Designing a minibinder for an archaeal nucleotidyltransferase domain

The target is a polymerase beta nucleotidyltransferase domain-containing protein from Archaea.

Target sequence: MTDAFDADIDKVTGRIRDEIPGIVSVYLFGSIAKGTYDENSDYDIAVIVNELPEDDIGKISNIRYSLLDQLKRPLDIVILALSDLEHPSPLLYEIYHSRKLIYGQDILTTFKNVIADMKPVTVDGATVGYYVGY

Starting binder sequence: MKLIIEYRPGGTSEINDYEVDVDNLVEDLEEALLELEEDYPDIPIGEESLEEFLEAVEEVKGNMPIVQKYLKEFVEERIKNLPQSKVWIVLEN

Here is the predicted structure of the unmutated complex.
Amino acid sequence: MTDAFDADIDKVTGRIRDEIPGIVSVYLFGSIAKGTYDENSDYDIAVIVNELPEDDIGKISNIRYSLLDQLKRPLDIVILALSDLEHPSPLLYEIYHSRKLIYGQDILTTFKNVIADMKPVTVDGATVGYYVGY
Amino acid sequence: MKLIIEYRPGGTSEINDYEVDVDNLVEDLEEALLELEEDYPDIPIGEESLEEFLEAVEEVKGNMPIVQKYLKEFVEERIKNLPQSKVWIVLEN
């Protein structure tokens, strides 16, 4: 789990820091962060920024292209501004609960209450949805 | 109930959501999935597949976790070629 992932994560983080301004945090999240991955699992990376960057499509494309064939797994990057953290969502819930801090501040510690009323729905150990309000 | 398609071509999310009244579950699901097909015309659902899905939901509609499982699987199979997409299902109180 750790050695091969660490090398890939270092490469990804380096490219993210080169391309995306105003980074507050970079997190690994999802199945690899939780240790529940299989051979089809992607790297899920969340980049928290002060403000959403201009030309985010171009910046993400540059990152992916520069890492083509250098990673053991596909790369999925999500960019969230601090203002996005003020609204509950399944994405925020997943990042919050599965996160490992790669770079910067652990800013999500201050946003626990935003997703406090969300609970996952599971069938046979897999998350299939969320309940809000219980 | 809300079916949410999150699409992130550049890392920031573009969201489409589809409301489904659980008291009118099968009819609202049909409407939601047809709207999804209009929003993503390159990913056809197929009339026969939709009918089979709705019949399966009708049989399990008393068990919302199973309904959510079936819906998630049905939609994920149809959008699997949409890069960096996610399917979320939220049941609100």

All structures and outcomes here come from computer modelling and remain untested by experiment.

Suppose the binder's Lys72 were swapped for aspartate: would Lys72Asp be an upgrade? No, it is a predicted downgrade. The helix 3 lysine rests against target Val128, whereas aspartate meets target Ser89, Pro90 and the Leu91 backbone in a different pose. It may be too short and polar to cover the valine. The starting design remains the parent.

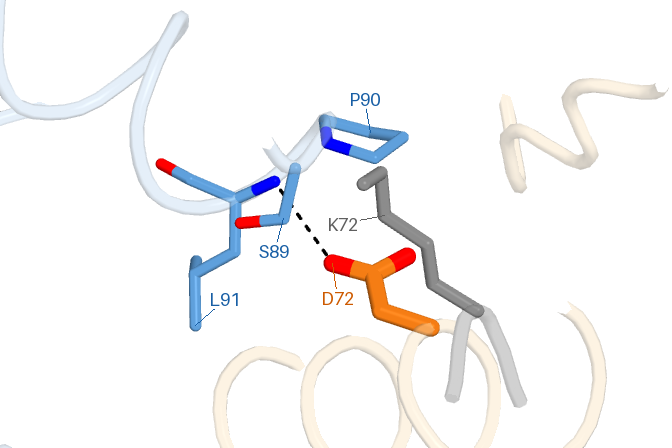
Lys72Asp, old side chain gray and new orange, with target Ser89, Pro90 and Leu91 in blue and the old binder overlaid on the new pose. Each close-up shows one of several predicted models, with close polar atoms joined by dashes; some don't hold up in repeat predictions, and the text doesn't count them.

Is a candidate with Glu6Ile, Gly11Glu and Ile89Ala likely to gain or lose affinity? It is likely to lose a great deal, and no reliable pose emerges. In the parent, Gly11 and Ile89 make backbone hydrogen bonds to target Ile79 and Tyr130 respectively, while Glu6 only grazes target Leu91. Any of the three swaps could be responsible.

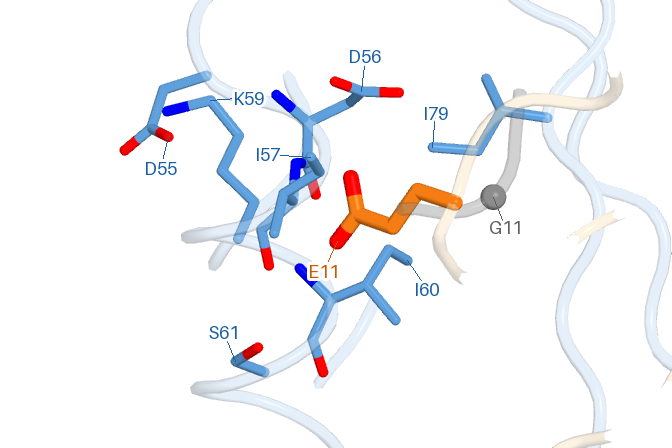
Gly11Glu on the parent's pose, near target Asp56, Ile57, Ile60 and Ile79.

Does Glu6Pro show enhanced affinity over the parent? No, predicted affinity is greatly diminished, with no dependable placement on the target. Glu6 contributes little contact but sits in strand 1, where proline, lacking a backbone NH, could disrupt the binder's sheet.

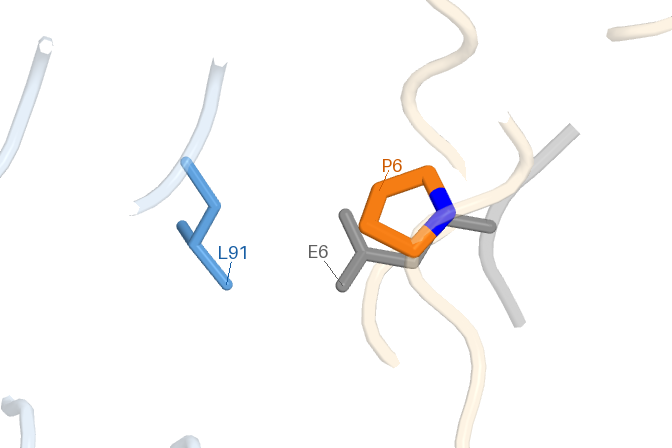
Glu6Pro with target Leu91.

If Thr12Ser were made, would the binder be stronger or weaker? Weaker, the model says. This loop threonine touches target Leu52 and hydrogen-bonds to target Asp56; serine lies against target Ile57 instead. Despite new contacts elsewhere, binder Gly11 loses its backbone bond to target Ile79, so threonine's methyl group may help seat the loop.

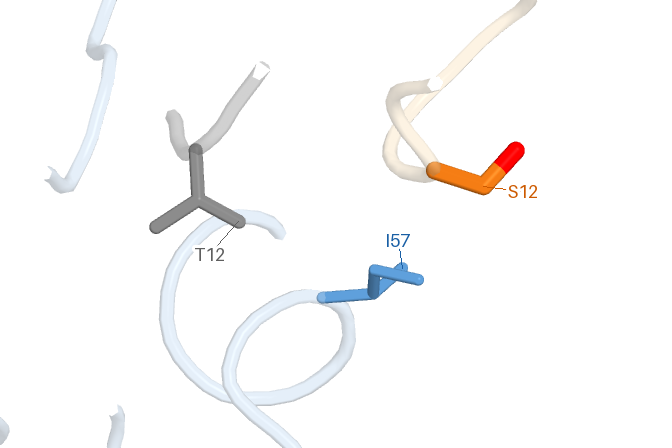
Thr12Ser with target Ile57, the old binder overlaid on the new pose.

Would swapping in Lys86Leu be an upgrade? No, a computed downgrade. The strand 3 lysine forms a salt bridge with target Asp44, which uncharged leucine cannot replace, and the bridge from binder Arg8 to target Asp76 also goes. This acidic patch appears to prefer positive partners.

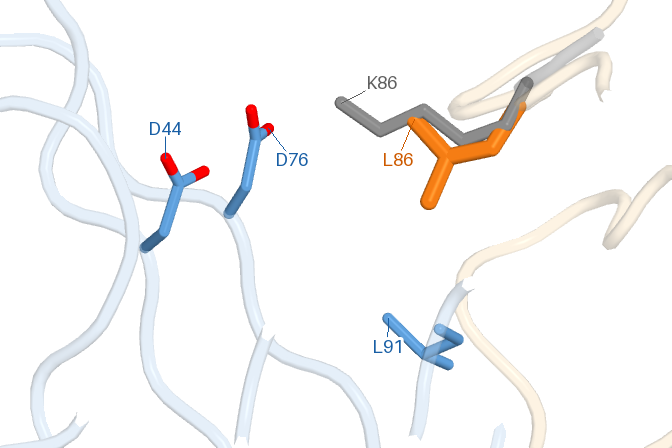
Lys86Leu with target Asp44, Asp76 and Leu91.

Is Lys72Tyr likely to gain or lose affinity? It is expected to lose heavily. Tyrosine still reaches target Val128, but binder Ile66, Gln68 and Gln84 lose contacts with target Val123, Val128 and Arg64 respectively. The rigid ring may seat helix 3 less well than flexible lysine does.

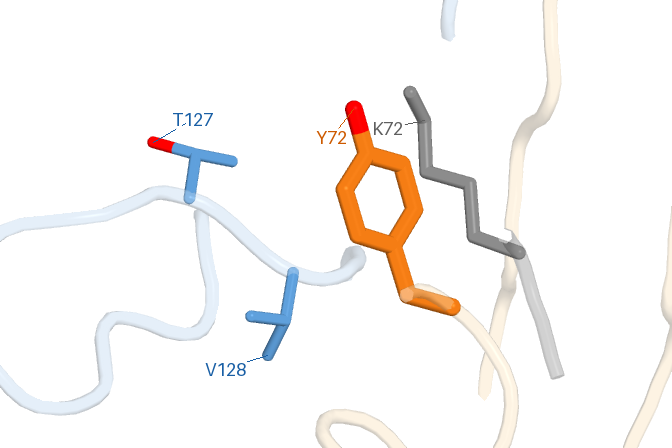
Lys72Tyr with target Thr127 and Val128.

Does Ile89Arg enhance affinity? No, modelled affinity is sharply diminished and the pose becomes uncertain. Ile89 bonds to target Tyr130 through its backbone, which arginine could also do in principle. The likelier trouble is a charge where strand 3 needs hydrophobic support.

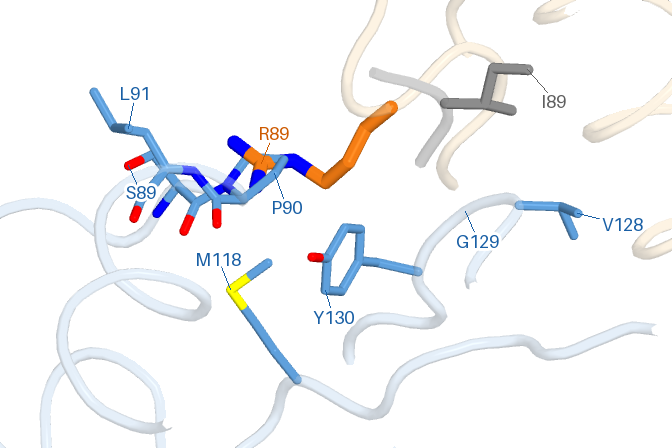
Ile89Arg on the parent's pose, near target Met118, Val128, Gly129 and Tyr130.

Would Gln84Asn make a stronger or weaker binder? Stronger, by prediction. The shorter loop amide keeps touching target Asp76 and trades a hydrogen bond with target Arg64 for one with the target's Ile77 backbone. Binder Gln68 gains a bond to the backbone of target Tyr130, though Gly11 loses its backbone pairing, so the benefit may reflect a wider resettling. This candidate becomes the parent.

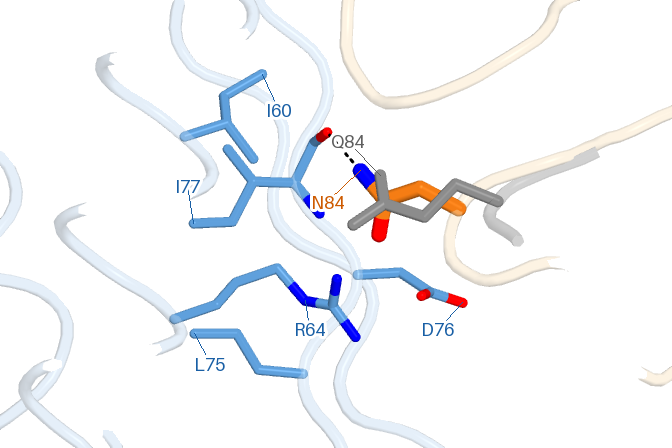
Gln84Asn with target Arg64, Asp76 and Ile77.

Suppose Lys69Met, Asn84Tyr and Leu91Tyr went in together: would that be an upgrade? No, a steep predicted downgrade. Binder positions 69 and 91 keep their contacts, but Tyr84 leaves target Asp76 and Ile77 to lean on Arg64, and binder Lys86 loses its salt bridges to target Asp44 and Asp76. Bulk at 84 is a plausible cause, though it is not tested alone.

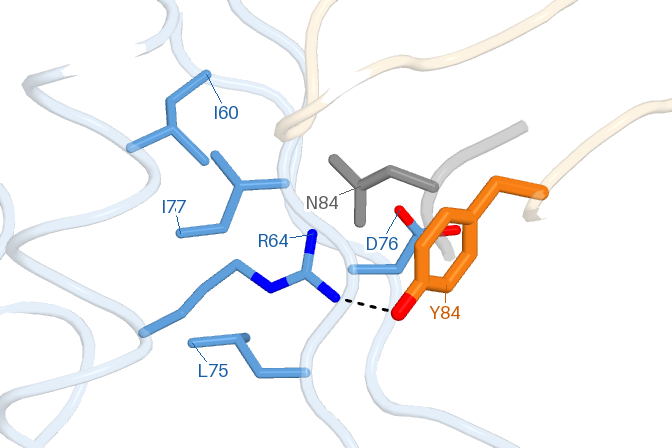
Asn84Tyr with target Arg64, Asp76 and Ile77.

Is Asn63Asp likely to gain or lose affinity? Likely to gain. Neither residue at this loop position makes lasting contact with the target, and binder Arg8 and Trp88 each shed a contact, so the interface does not explain the result. Aspartate might stabilize the start of nearby helix 3. The swap is carried forward.

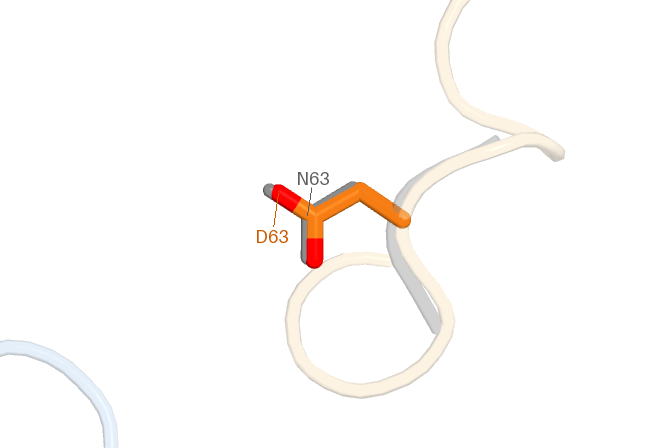
Asn63Asp, with no target residue close enough to draw.

Do Arg8Glu, Leu91Pro and Glu92Gln together enhance affinity? No, predicted affinity collapses, leaving no trustworthy pose. Glu92 hardly engages the target, but Arg8Glu reverses the charge facing target Asp76. Proline also removes an NH from binder position 91, whose backbone pairs with target Tyr130 and Val132. Either change could be damaging.

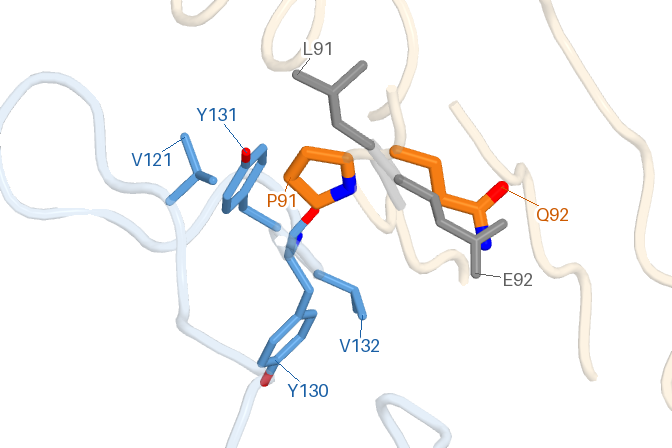
Leu91Pro and Glu92Gln on the parent's pose, near target Tyr130, Tyr131 and Val132.

With Ser13Asp, Gln68Arg and Leu91Gln, would the binder be stronger or weaker? Far weaker in the model, which cannot place it with confidence. In the parent, Ser13 bonds to the target's Ile79 backbone, Gln68 touches target Val121, and Leu91 lies against target Tyr131. Added charge or polarity may suit these largely hydrophobic surroundings poorly, but the effects cannot be separated.

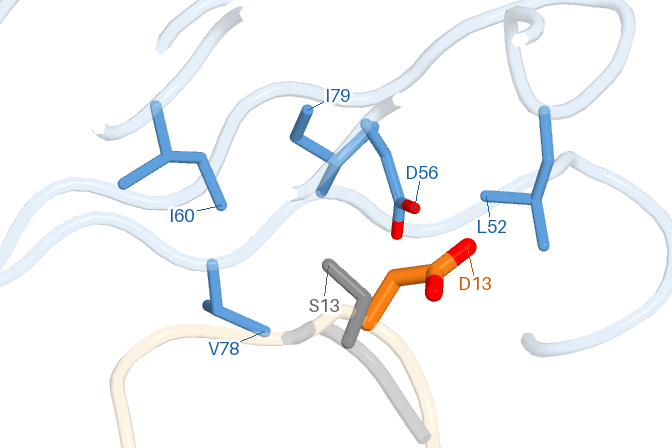
Ser13Asp on the parent's pose, near target Asp56, Val78 and Ile79.

Would Asn16Asp, Gln68Met and Lys86Arg be an upgrade? Yes, a predicted upgrade. Met68 gives up glutamine's bond to the target's Tyr130 backbone but covers target Val121 and Gly129, a natural setting for a nonpolar chain. Arg86 forms a salt bridge with target Glu94, replacing lysine's with Asp76, while position 16 has no stable target contact before or after. No swap earns the credit alone, and all three enter the parent.

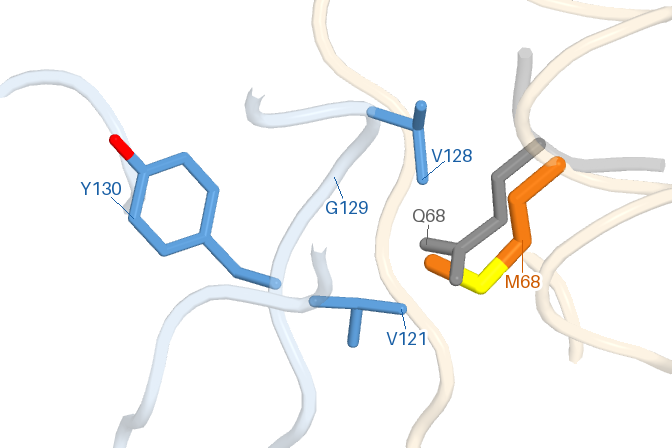
Gln68Met with target Val121, Val128, Gly129 and Tyr130.

Is a candidate with Arg8Asn, Glu92Val and Asn93Ser likely to gain or lose affinity? It is likely to lose substantially. Ser93 keeps the old contacts and adds a hydrogen bond to target Tyr131, and position 92 stays marginal. Asn8, however, gives up arginine's hold on target Asp76, Ile77 and Val78, and binder Ser13 lets go of target Ile79. Losing arginine's reach and charge is the probable cause.

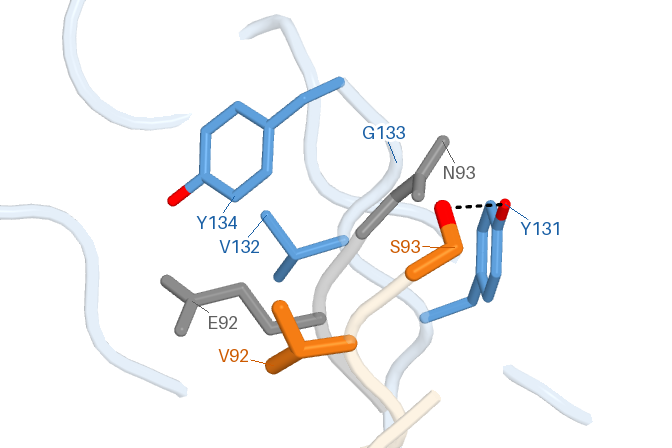
Asn93Ser and Glu92Val with target Tyr131, Val132, Gly133 and Tyr134.

Do Thr12Val, Lys69Tyr and Trp88Val enhance affinity? No, computed affinity is much diminished. Positions 12 and 69 keep their partners. Tryptophan spans target Pro90 and Leu91 and hydrogen-bonds to Glu94, whereas valine touches target Pro90 and Tyr130 and cannot make that bond. Losing the large ring may matter, though the swaps share the result.

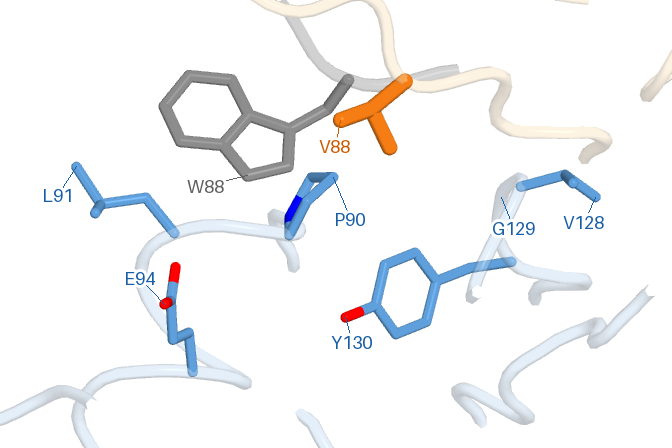
Trp88Val with target Pro90, Leu91, Glu94 and Tyr130.

Would Lys69Pro give a stronger or weaker binder? Much weaker, as modelled. Lysine spans target Val123 and Val128, but proline reaches only Val128 and probably distorts helix 3. Binder Arg8 and Ser13 also lose their bonds to the target backbone.

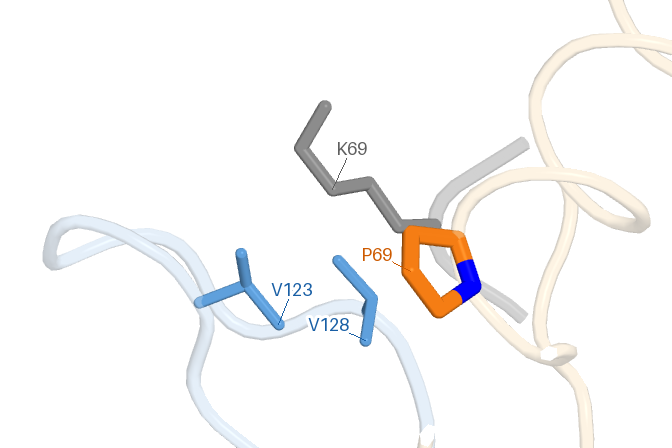
Lys69Pro with target Val123 and Val128.

Suppose Pro65Leu were swapped in: would that be an upgrade? No, the prediction is more of a wash. Both nonpolar residues touch target Val121 from helix 3, and binder Ile66 loses its contact with target Val123. The parent is unchanged.

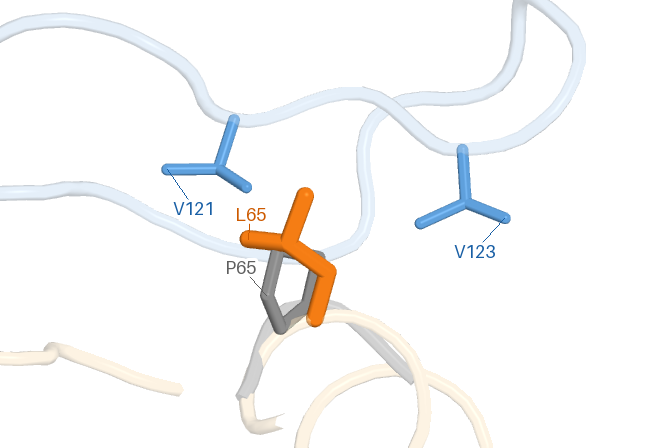
Pro65Leu with target Val121 and Val123.

Is Ile89Met likely to gain or lose affinity? Likely neither; affinity probably holds. The backbone bond to target Tyr130 persists, and methionine, unlike arginine, presumably preserves the strand's hydrophobic support. The parent keeps isoleucine.

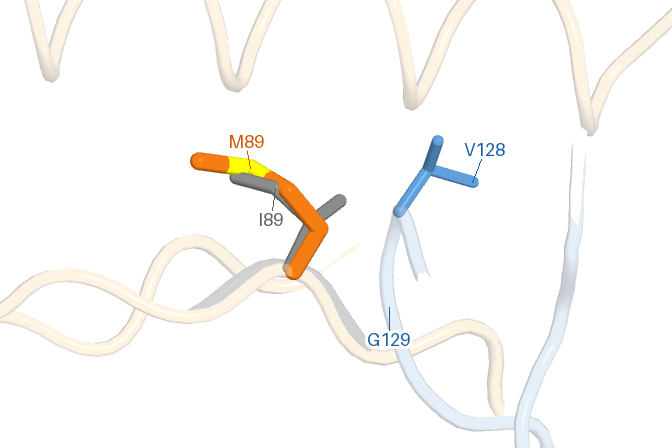
Ile89Met with target Val128 and Gly129.

The best design overall carries Asn16Asp, Asn63Asp, Gln68Met, Gln84Asn and Lys86Arg. It has a confidently modelled interface and is predicted to bind far better than the start.

Final binder sequence: MKLIIEYRPGGTSEIDDYEVDVDNLVEDLEEALLELEEDYPDIPIGEESLEEFLEAVEEVKGDMPIVMKYLKEFVEERIKNLPNSRVWIVLEN

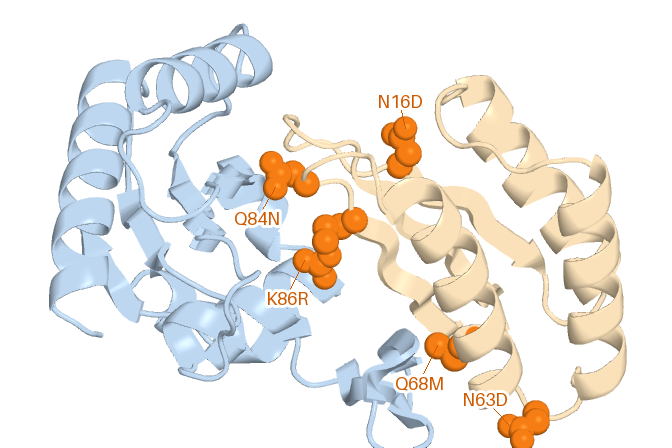
The final complex, target pale blue and binder pale orange, with side chains that differ from the start as orange spheres.

What does this target want from a binder? The predictions favor an intact strand whose positions 89 and 91, followed by 93, pair through their backbones with target Tyr130 and Val132. They favor isoleucine or methionine at 89, and the best design keeps Trp88 over target Pro90, Leu91 and Glu94. Along helix 3, they favor nonpolar residues at 65, 66 and 68 and long, flexible lysines at 69 and 72, covering target Val121, Val123 and Val128.

On the polar side, the predictions favor Arg8 against target Asp76, a positive charge at 86 and a compact asparagine at 84, which ends up bonding to target Asp42 and Arg64. Thr12 and Ser13 hold the loop against target Ile57 and Ile79, and aspartate is preferred at 63, away from the interface. The model argues against proline at 6 or 69, arginine at 89, aspartate or tyrosine at 72, serine at 12 and leucine at 86. Combined swaps also suggest, less firmly, keeping Arg8 and avoiding a bulky 84 or a small 88.